The target was an archaeal 6,7-dimethyl-8-ribityllumazine synthase.

Target sequence: MGIAIVSSLFNEEITNEMRKSTKATARKLKAKISCEYAVPGVCDIPFALQKAFKRRDVQAAVVLGAVVKGETEHDRLIAEVAAHKCVGLSLKYEKPVGFGIIGPGATWAKARKRGKEYGERAMCAAVEMCKL

Starting minibinder: SDEDLLVAIRLAREAREALKKLKKEYGIKVVAMSFDPLDDDDDEDLVNFLFGLSRKKGDDDYTTGIVELQMPINEVDKKKVAEKIKKKLEKENN

Predicted structure:
Amino acid sequence: MGIAIVSSLFNEEITNEMRKSTKATARKLKAKISCEYAVPGVCDIPFALQKAFKRRDVQAAVVLGAVVKGETEHDRLIAEVAAHKCVGLSLKYEKPVGFGIIGPGATWAKARKRGKEYGERAMCAAVEMCKL
Amino acid sequence: SDEDLLVAIRLAREAREALKKLKKEYGIKVVAMSFDPLDDDDDEDLVNFLFGLSRKKGDDDYTTGIVELQMPINEVDKKKVAEKIKKKLEKENN
């Protein structure tokens, strides 16, 4: 039983830091990582999350991504839809999600600084929620 | 740093304990949690919690929803988090 990592490749400079951080945090917390999915964009995260939640060896997931202000006309919509869909899947499968998606509304300068924190906090959230 | 990790663990733990209390008292299911600093050079260390909740509404109804809370990191404890969630859920009756 372990944790799935589902991450976006969009804004990979930031999301690479998130992936490194969340894995390092999992090791420090002695949490097992069962699988990883990498998807093209934040809006693709729910698809992979559903695949992960269907697995018997997945107890929880961490979702990682970055939506930087001004990259598309629909930055806010993309982030909100992903959040709502991930929550829906979490409720459907009764498996926690540690949510590590920067944005909407984050500037590039701020987003570049936050990858480590989001990765750490998402993994801490997932691990703690497994105890609920 | 190790200090950052300890803060993240504490925030997650306090949130979990708040949700455990709400689950016991109100039958609330809790499925998602995130928190991020809202520090934008304000010197105030804020955290933003995002909870995915399923709860009873009245005797027969369930509502799923997202509850977002913002509060200072140094004020995070299970009682305050639980009370803020309760207040947001009560506003949905208006």
């Amino acid at each position: 039983m372990g944790i799935a990592i589902v991450s976006s490749l969009f804004n990979e400079e930031i999301t690479n830091e998130m992936r490194k951080s969340t894995k390092a945090t999992a090791r420090k917390l002695k949490a097992k990582i069962s699988c990883e999915y990498a998807v093209p964009g934040v809006c693709d995260i729910p698809f992979a999350l559903q695949k992960a939640f269907k697995r018997r060896d997945v107890q929880a997931a961490v979702v990682l991504g970055a939506v930087v202000k001004g990259e598309t006309e629909h930055d806010r919509l993309i982030a909100e839809v992903a959040a709502h869909k991930c929550v829906g899947l979490s409720l459907k499968y009764e498996k926690p999600v540690g949510f590590g998606i920067i944005g909407p509304g984050a500037t590039w300068a701020k987003a570049r600084k936050r990858g480590k924190e989001y990765g750490e906090r998402a993994m801490c959230a997932a691990v703690e929620m497994c105890k609920l | 740093s190790d200090e950052d990790l300890l803060v993240a663990i504490r925030l997650a733990r306090e949130a979990r304990e708040a949700l455990k209390k709400l689950k016991k008292e109100y039958g609330i299911k809790v499925v998602a949690m995130s928190f991020d600093p809202l520090d934008d050079d304000d010197d105030e260390d804020l955290v933003n919690f995002l909870f995915g909740l399923s709860r009873k509404k009245g005797d027969d109804d369930y509502t799923t929803g997202i509850v977002e809370l913002q509060m200072p990191i140094n004020e995070v404890d299970k009682k305050k988090v639980a009370e803020k969630i309760k207040k947001k859920l009560e506003k949905e009756n208006n």

All structures and binding outcomes here came from prediction, and none was measured.

## Design 1: positions 12, 20 and 50

The binder's Ala12 to Asn, Lys20 to Leu and Leu50 to His gave a much weaker predicted binder than the parent, the best design to date. No reliable pose emerged. Ala12 had rested against target Cys124 and Glu128, and Lys20 against target Leu132, while Leu50 grazed target Phe99. No replacement could be blamed individually.

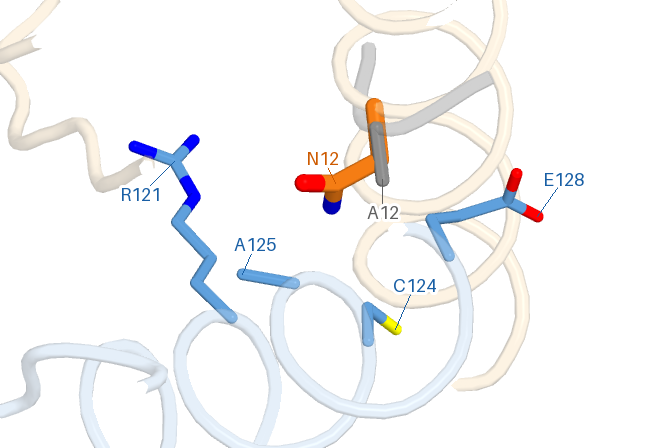
Ala12 to Asn beside target Cys124 and Glu128, with the old side chain gray, the new one orange and target residues blue. These views use one predicted model apiece and draw its polar contacts as dashes; the text counts only contacts that most of the models share.

## Design 2: positions 11, 32 and 73

I'd call Leu11 to Phe, Ala32 to Glu and Ile73 to Met a loser for predicted binding. Where Ala32 had hardly reached the target, Glu32 lay against target Val87 and Phe99 and hydrogen-bonded to the Val87 backbone. Burying a charge among those hydrophobic residues may have been costly. Phe11 and Met73 made no lasting contact.

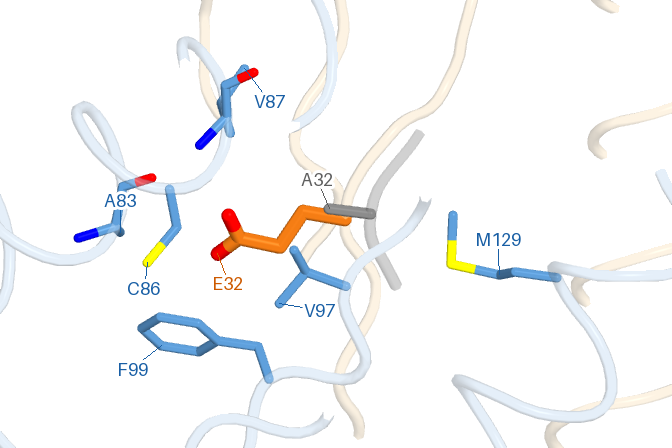
Ala32 to Glu near target Val87 and Phe99.

## Design 3: position 5

Compared with the parent, the binder carrying Leu5 to His showed a large loss of predicted affinity. Leu5 had packed against target Lys28 from the binder's first helix, and without it there was no dependable pose. The polar ring probably suited the lysine's hydrocarbon stem poorly.

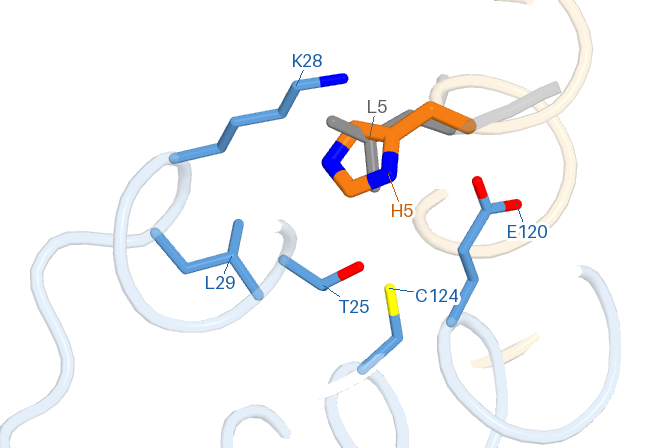
Leu5 to His near target Lys28 and Leu29.

## Design 4: position 32

The Ala32 to Leu variant was predicted to bind much more strongly than the parent. From the binder's first strand, leucine reached into a pocket formed by target Cys86, Val87, Val97 and Phe99. It apparently filled hydrophobic space that alanine left empty, without glutamate's charge. This design became the parent.

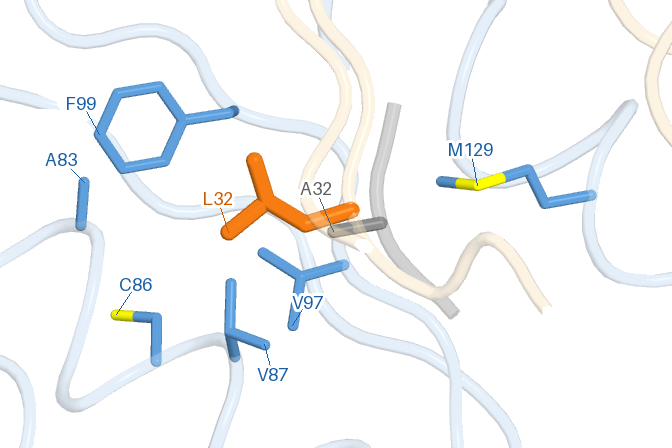
Ala32 to Leu among target Cys86, Val87, Val97 and Phe99.

## Design 5: positions 1, 11 and 16

Ser1 to Gly, Leu11 to Asn and Arg16 to Ile were together a heavy loser for predicted binding. Arg16 had formed a salt bridge with target Glu128 and lain along Lys131 and Leu132, whereas Ile16 only brushed Leu132. That loss was the likeliest cause, since the other two positions had been peripheral.

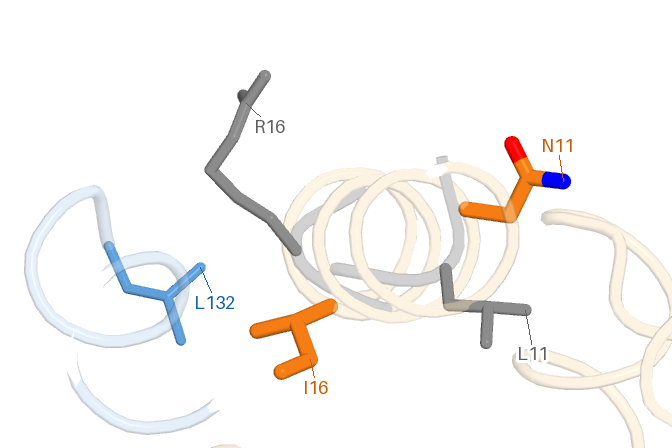
Arg16 to Ile and Leu11 to Asn with target Leu132, the old binder overlaid on the new pose.

## Design 6: positions 5, 30 and 47

With Leu5 to Tyr, Val30 to Tyr and Val47 to Phe, predicted affinity fell far below the parent's. Tyr5 touched target Thr25, Lys28 and Leu29 but gave up leucine's contact with Glu120, and the other new rings added little. Binder Val31 lost its hydrogen bond to target Ser90, suggesting that the added bulk disturbed the strand.

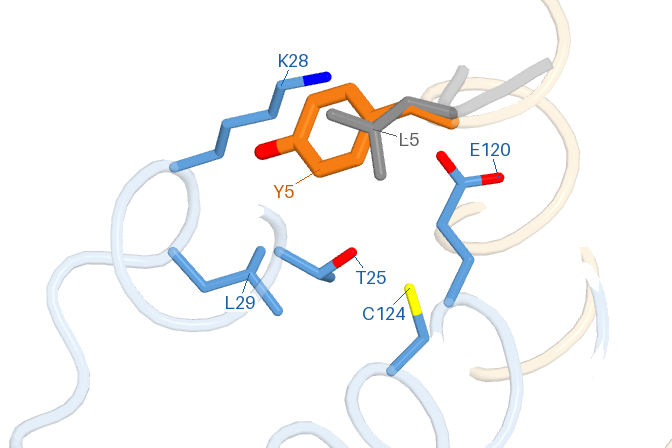
Leu5 to Tyr beside target Thr25, Lys28 and Leu29.

## Design 7: positions 5, 32 and 36

The variant with Leu5 to Lys, Leu32 to Glu and Asp36 to Asn was a far weaker binder in the prediction. Lys5 lost hold of target Lys28 and Glu120, and Glu32 again put a charge against target Val87 and Phe99. Either could have hurt. Asn36 kept aspartate's contact with target Tyr118.

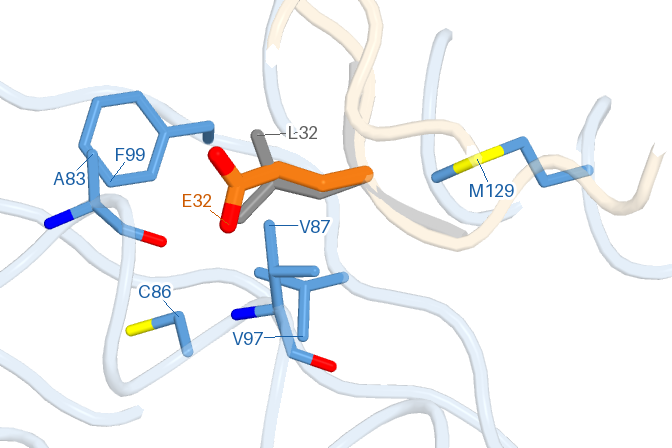
Leu32 to Glu near target Val87, Val97 and Phe99.

## Design 8: positions 37, 50 and 54

I'd call Pro37 to Ile, Leu50 to Met and Ser54 to Arg a winner for predicted binding, and this design became the parent. Ile37 packed against target Arg121, where proline had met Arg114 and Glu117. Met50 gained a contact with target Phe99, and Arg54 stayed on target Leu91, as serine had.

The first strand also settled differently: binder Met33 now occupied the hydrophobic pocket, while Leu32 faced target Ala125 and Met129. Removing proline may have allowed this shift, but no design separated the replacements.

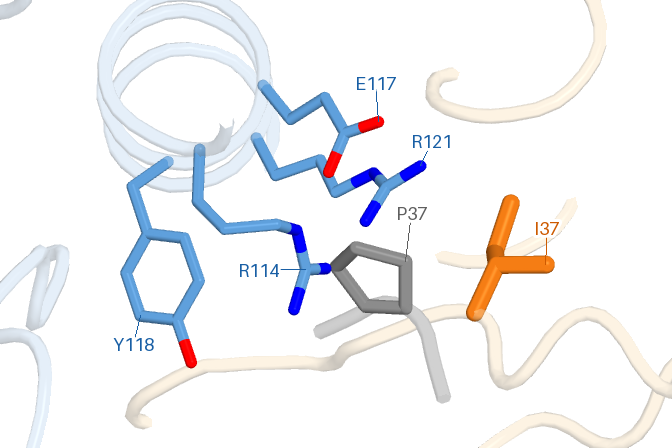
Pro37 to Ile near target Arg114, Glu117 and Arg121.

## Design 9: position 33

Relative to the parent, the binder carrying Met33 to Leu lost predicted affinity. Leucine kept the backbone hydrogen bond to target Phe99, but of the pocket's side chains it packed only against Val87. Methionine's longer, flexible chain seemed to fit better in this parent.

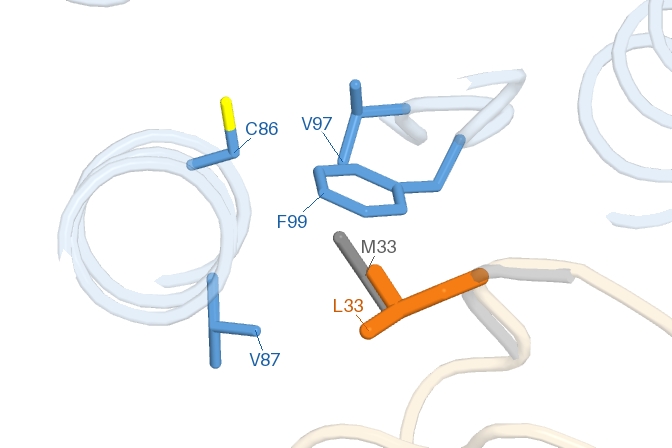
Met33 to Leu among target Cys86, Val87, Val97 and Phe99.

## Design 10: position 66

The Ile66 to Val variant was expected to bind far more weakly than the parent. Ile66, on the third strand, had packed against target Ala83 and His84, and the shorter valine held neither. Binder Lys29 also lost its salt bridge to target Glu94, so the missing methyl group may have loosened the wider sheet.

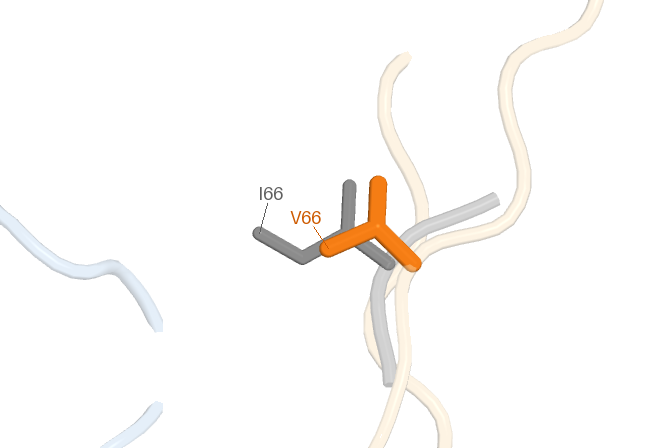
Ile66 to Val, the old binder overlaid on the new pose, with no target residue near enough to draw.

## Design 11: position 23

I'd call Lys23 to Arg neutral for predicted binding. Arginine reached target Leu132, which lysine had not steadily touched, but this contact at the rim apparently added little. The parent kept Lys23.

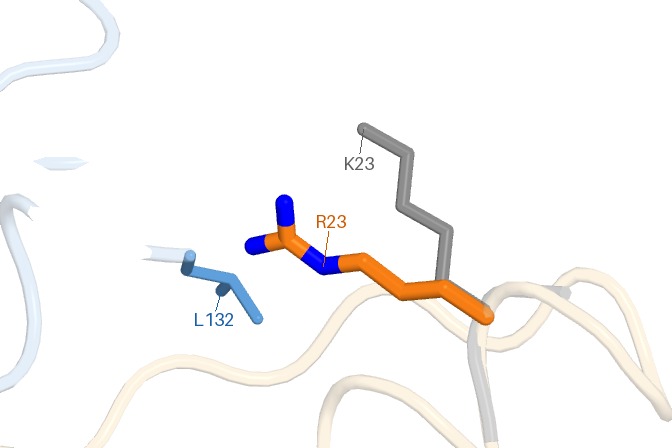
Lys23 to Arg beside target Leu132.

## Design 12: positions 8, 19 and 32

Against the parent, the binder carrying Ala8 to Gln, Leu19 to Asn and Leu32 to Val showed a steep drop in predicted affinity. No trustworthy pose remained. Ala8 had touched target Cys124, and both leucines had packed against target Met129. Making one leucine polar and the other shorter plausibly uncovered that hydrophobic patch.

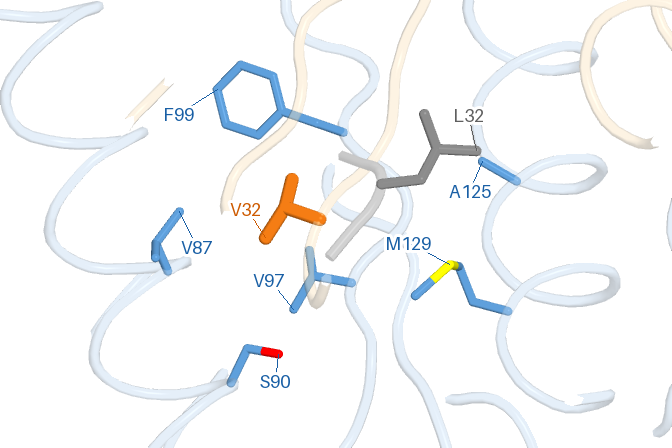
Leu32 to Val near target Ala125 and Met129.

## Design 13: position 19

The Leu19 to Phe variant was a weaker predicted binder than the parent. The ring lost leucine's contact with target Met129, and nearby binder Lys20 came away from target Leu132. Shape therefore seemed to matter here as well as hydrophobicity.

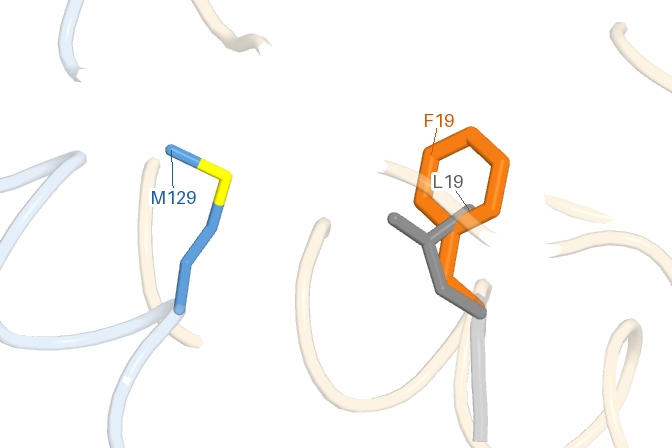
Leu19 to Phe near target Met129.

## Design 14: positions 8, 9 and 39

Ala8 to Asn, Ile9 to Leu and Asp39 to Pro were jointly a winner for predicted binding, giving a new parent. Asn8 kept alanine's contact with target Cys124 and added hydrogen bonds to Glu120 and Arg121, a charged pair suited to an amide that both donates and accepts. Leu9 kept target Leu29 and also reached Cys124. Position 39 stayed clear of the target. The helix contacts offered the readiest explanation, though no replacement was tested alone.

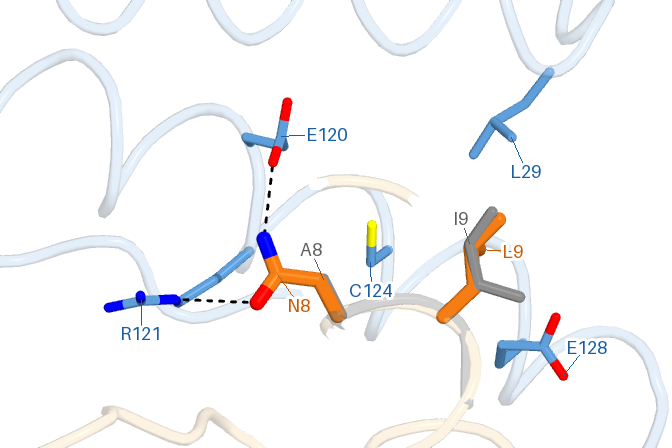
Ala8 to Asn and Ile9 to Leu near target Leu29, Glu120, Arg121 and Cys124.

## Design 15: positions 16, 20 and 54

Compared with the parent, the binder carrying Arg16 to His, Lys20 to Arg and Arg54 to Ile lost a great deal of predicted affinity. His16 hydrogen-bonded to the backbone of target Ala125 but lacked the salt bridge to Glu128. Positions 20 and 54 still touched target Leu132 and Leu91, respectively. As in design 5, suspicion fell on losing Arg16, without proof.

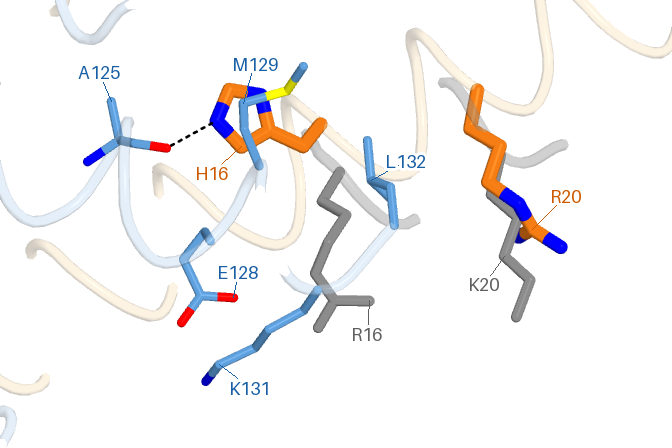
Arg16 to His and Lys20 to Arg near target Ala125, Glu128 and Leu132.

## Design 16: position 33

The Met33 to Leu variant was about level with the parent in predicted binding. Leucine again missed target Cys86 and Val97, but this time packed against Phe99 as well as Val87, which may explain why it was tolerated. The parent kept Met33.

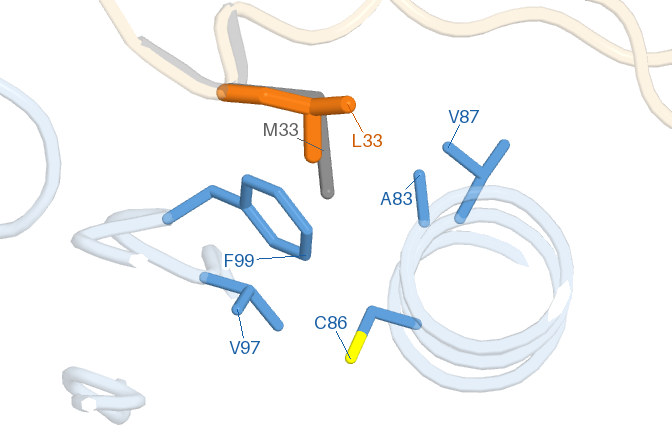
Met33 to Leu near target Val87 and Phe99.

## What the predictions favored

Design 14 was the best overall, with a confidently modelled interface and far stronger predicted binding than the start. It combined the replacements from designs 4, 8 and 14.

Final sequence: SDEDLLVNLRLAREAREALKKLKKEYGIKVVLMSFDILPDDDDEDLVNFMFGLRRKKGDDDYTTGIVELQMPINEVDKKKVAEKIKKKLEKENN

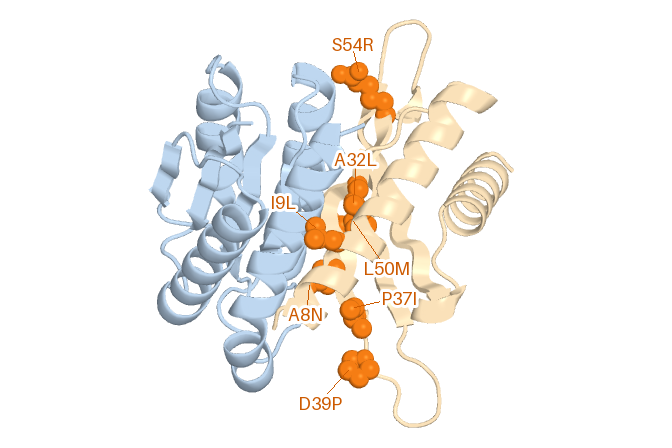
The final complex, target pale blue and binder pale orange, with side chains changed from the start as orange spheres.

The predictions favored a binder strand bonded to the backbone of target Phe99, with a sizeable hydrophobic side chain in the pocket of Cys86, Val87, Val97 and Phe99. Binder Leu32 filled that pocket first and Met33 later. From the neighboring strands, binder Met50 met target Phe99, and Ile66 covered target Ala83 and His84.

Along the binder helix, they favored leucine at 5 against target Lys28, leucine at 19 against target Met129, and arginine at 16 paired with target Glu128. Asn8 beside target Glu120 and Arg121, and Leu9 beside Leu29 and Cys124, were supported only as part of a group.

The replacements most clearly worth avoiding were histidine at 5, phenylalanine at 19 and valine at 66, each of which lowered predicted affinity alone. Putting a charge in the pocket or removing Arg16 also looked unfavorable, though both were tested only alongside other changes.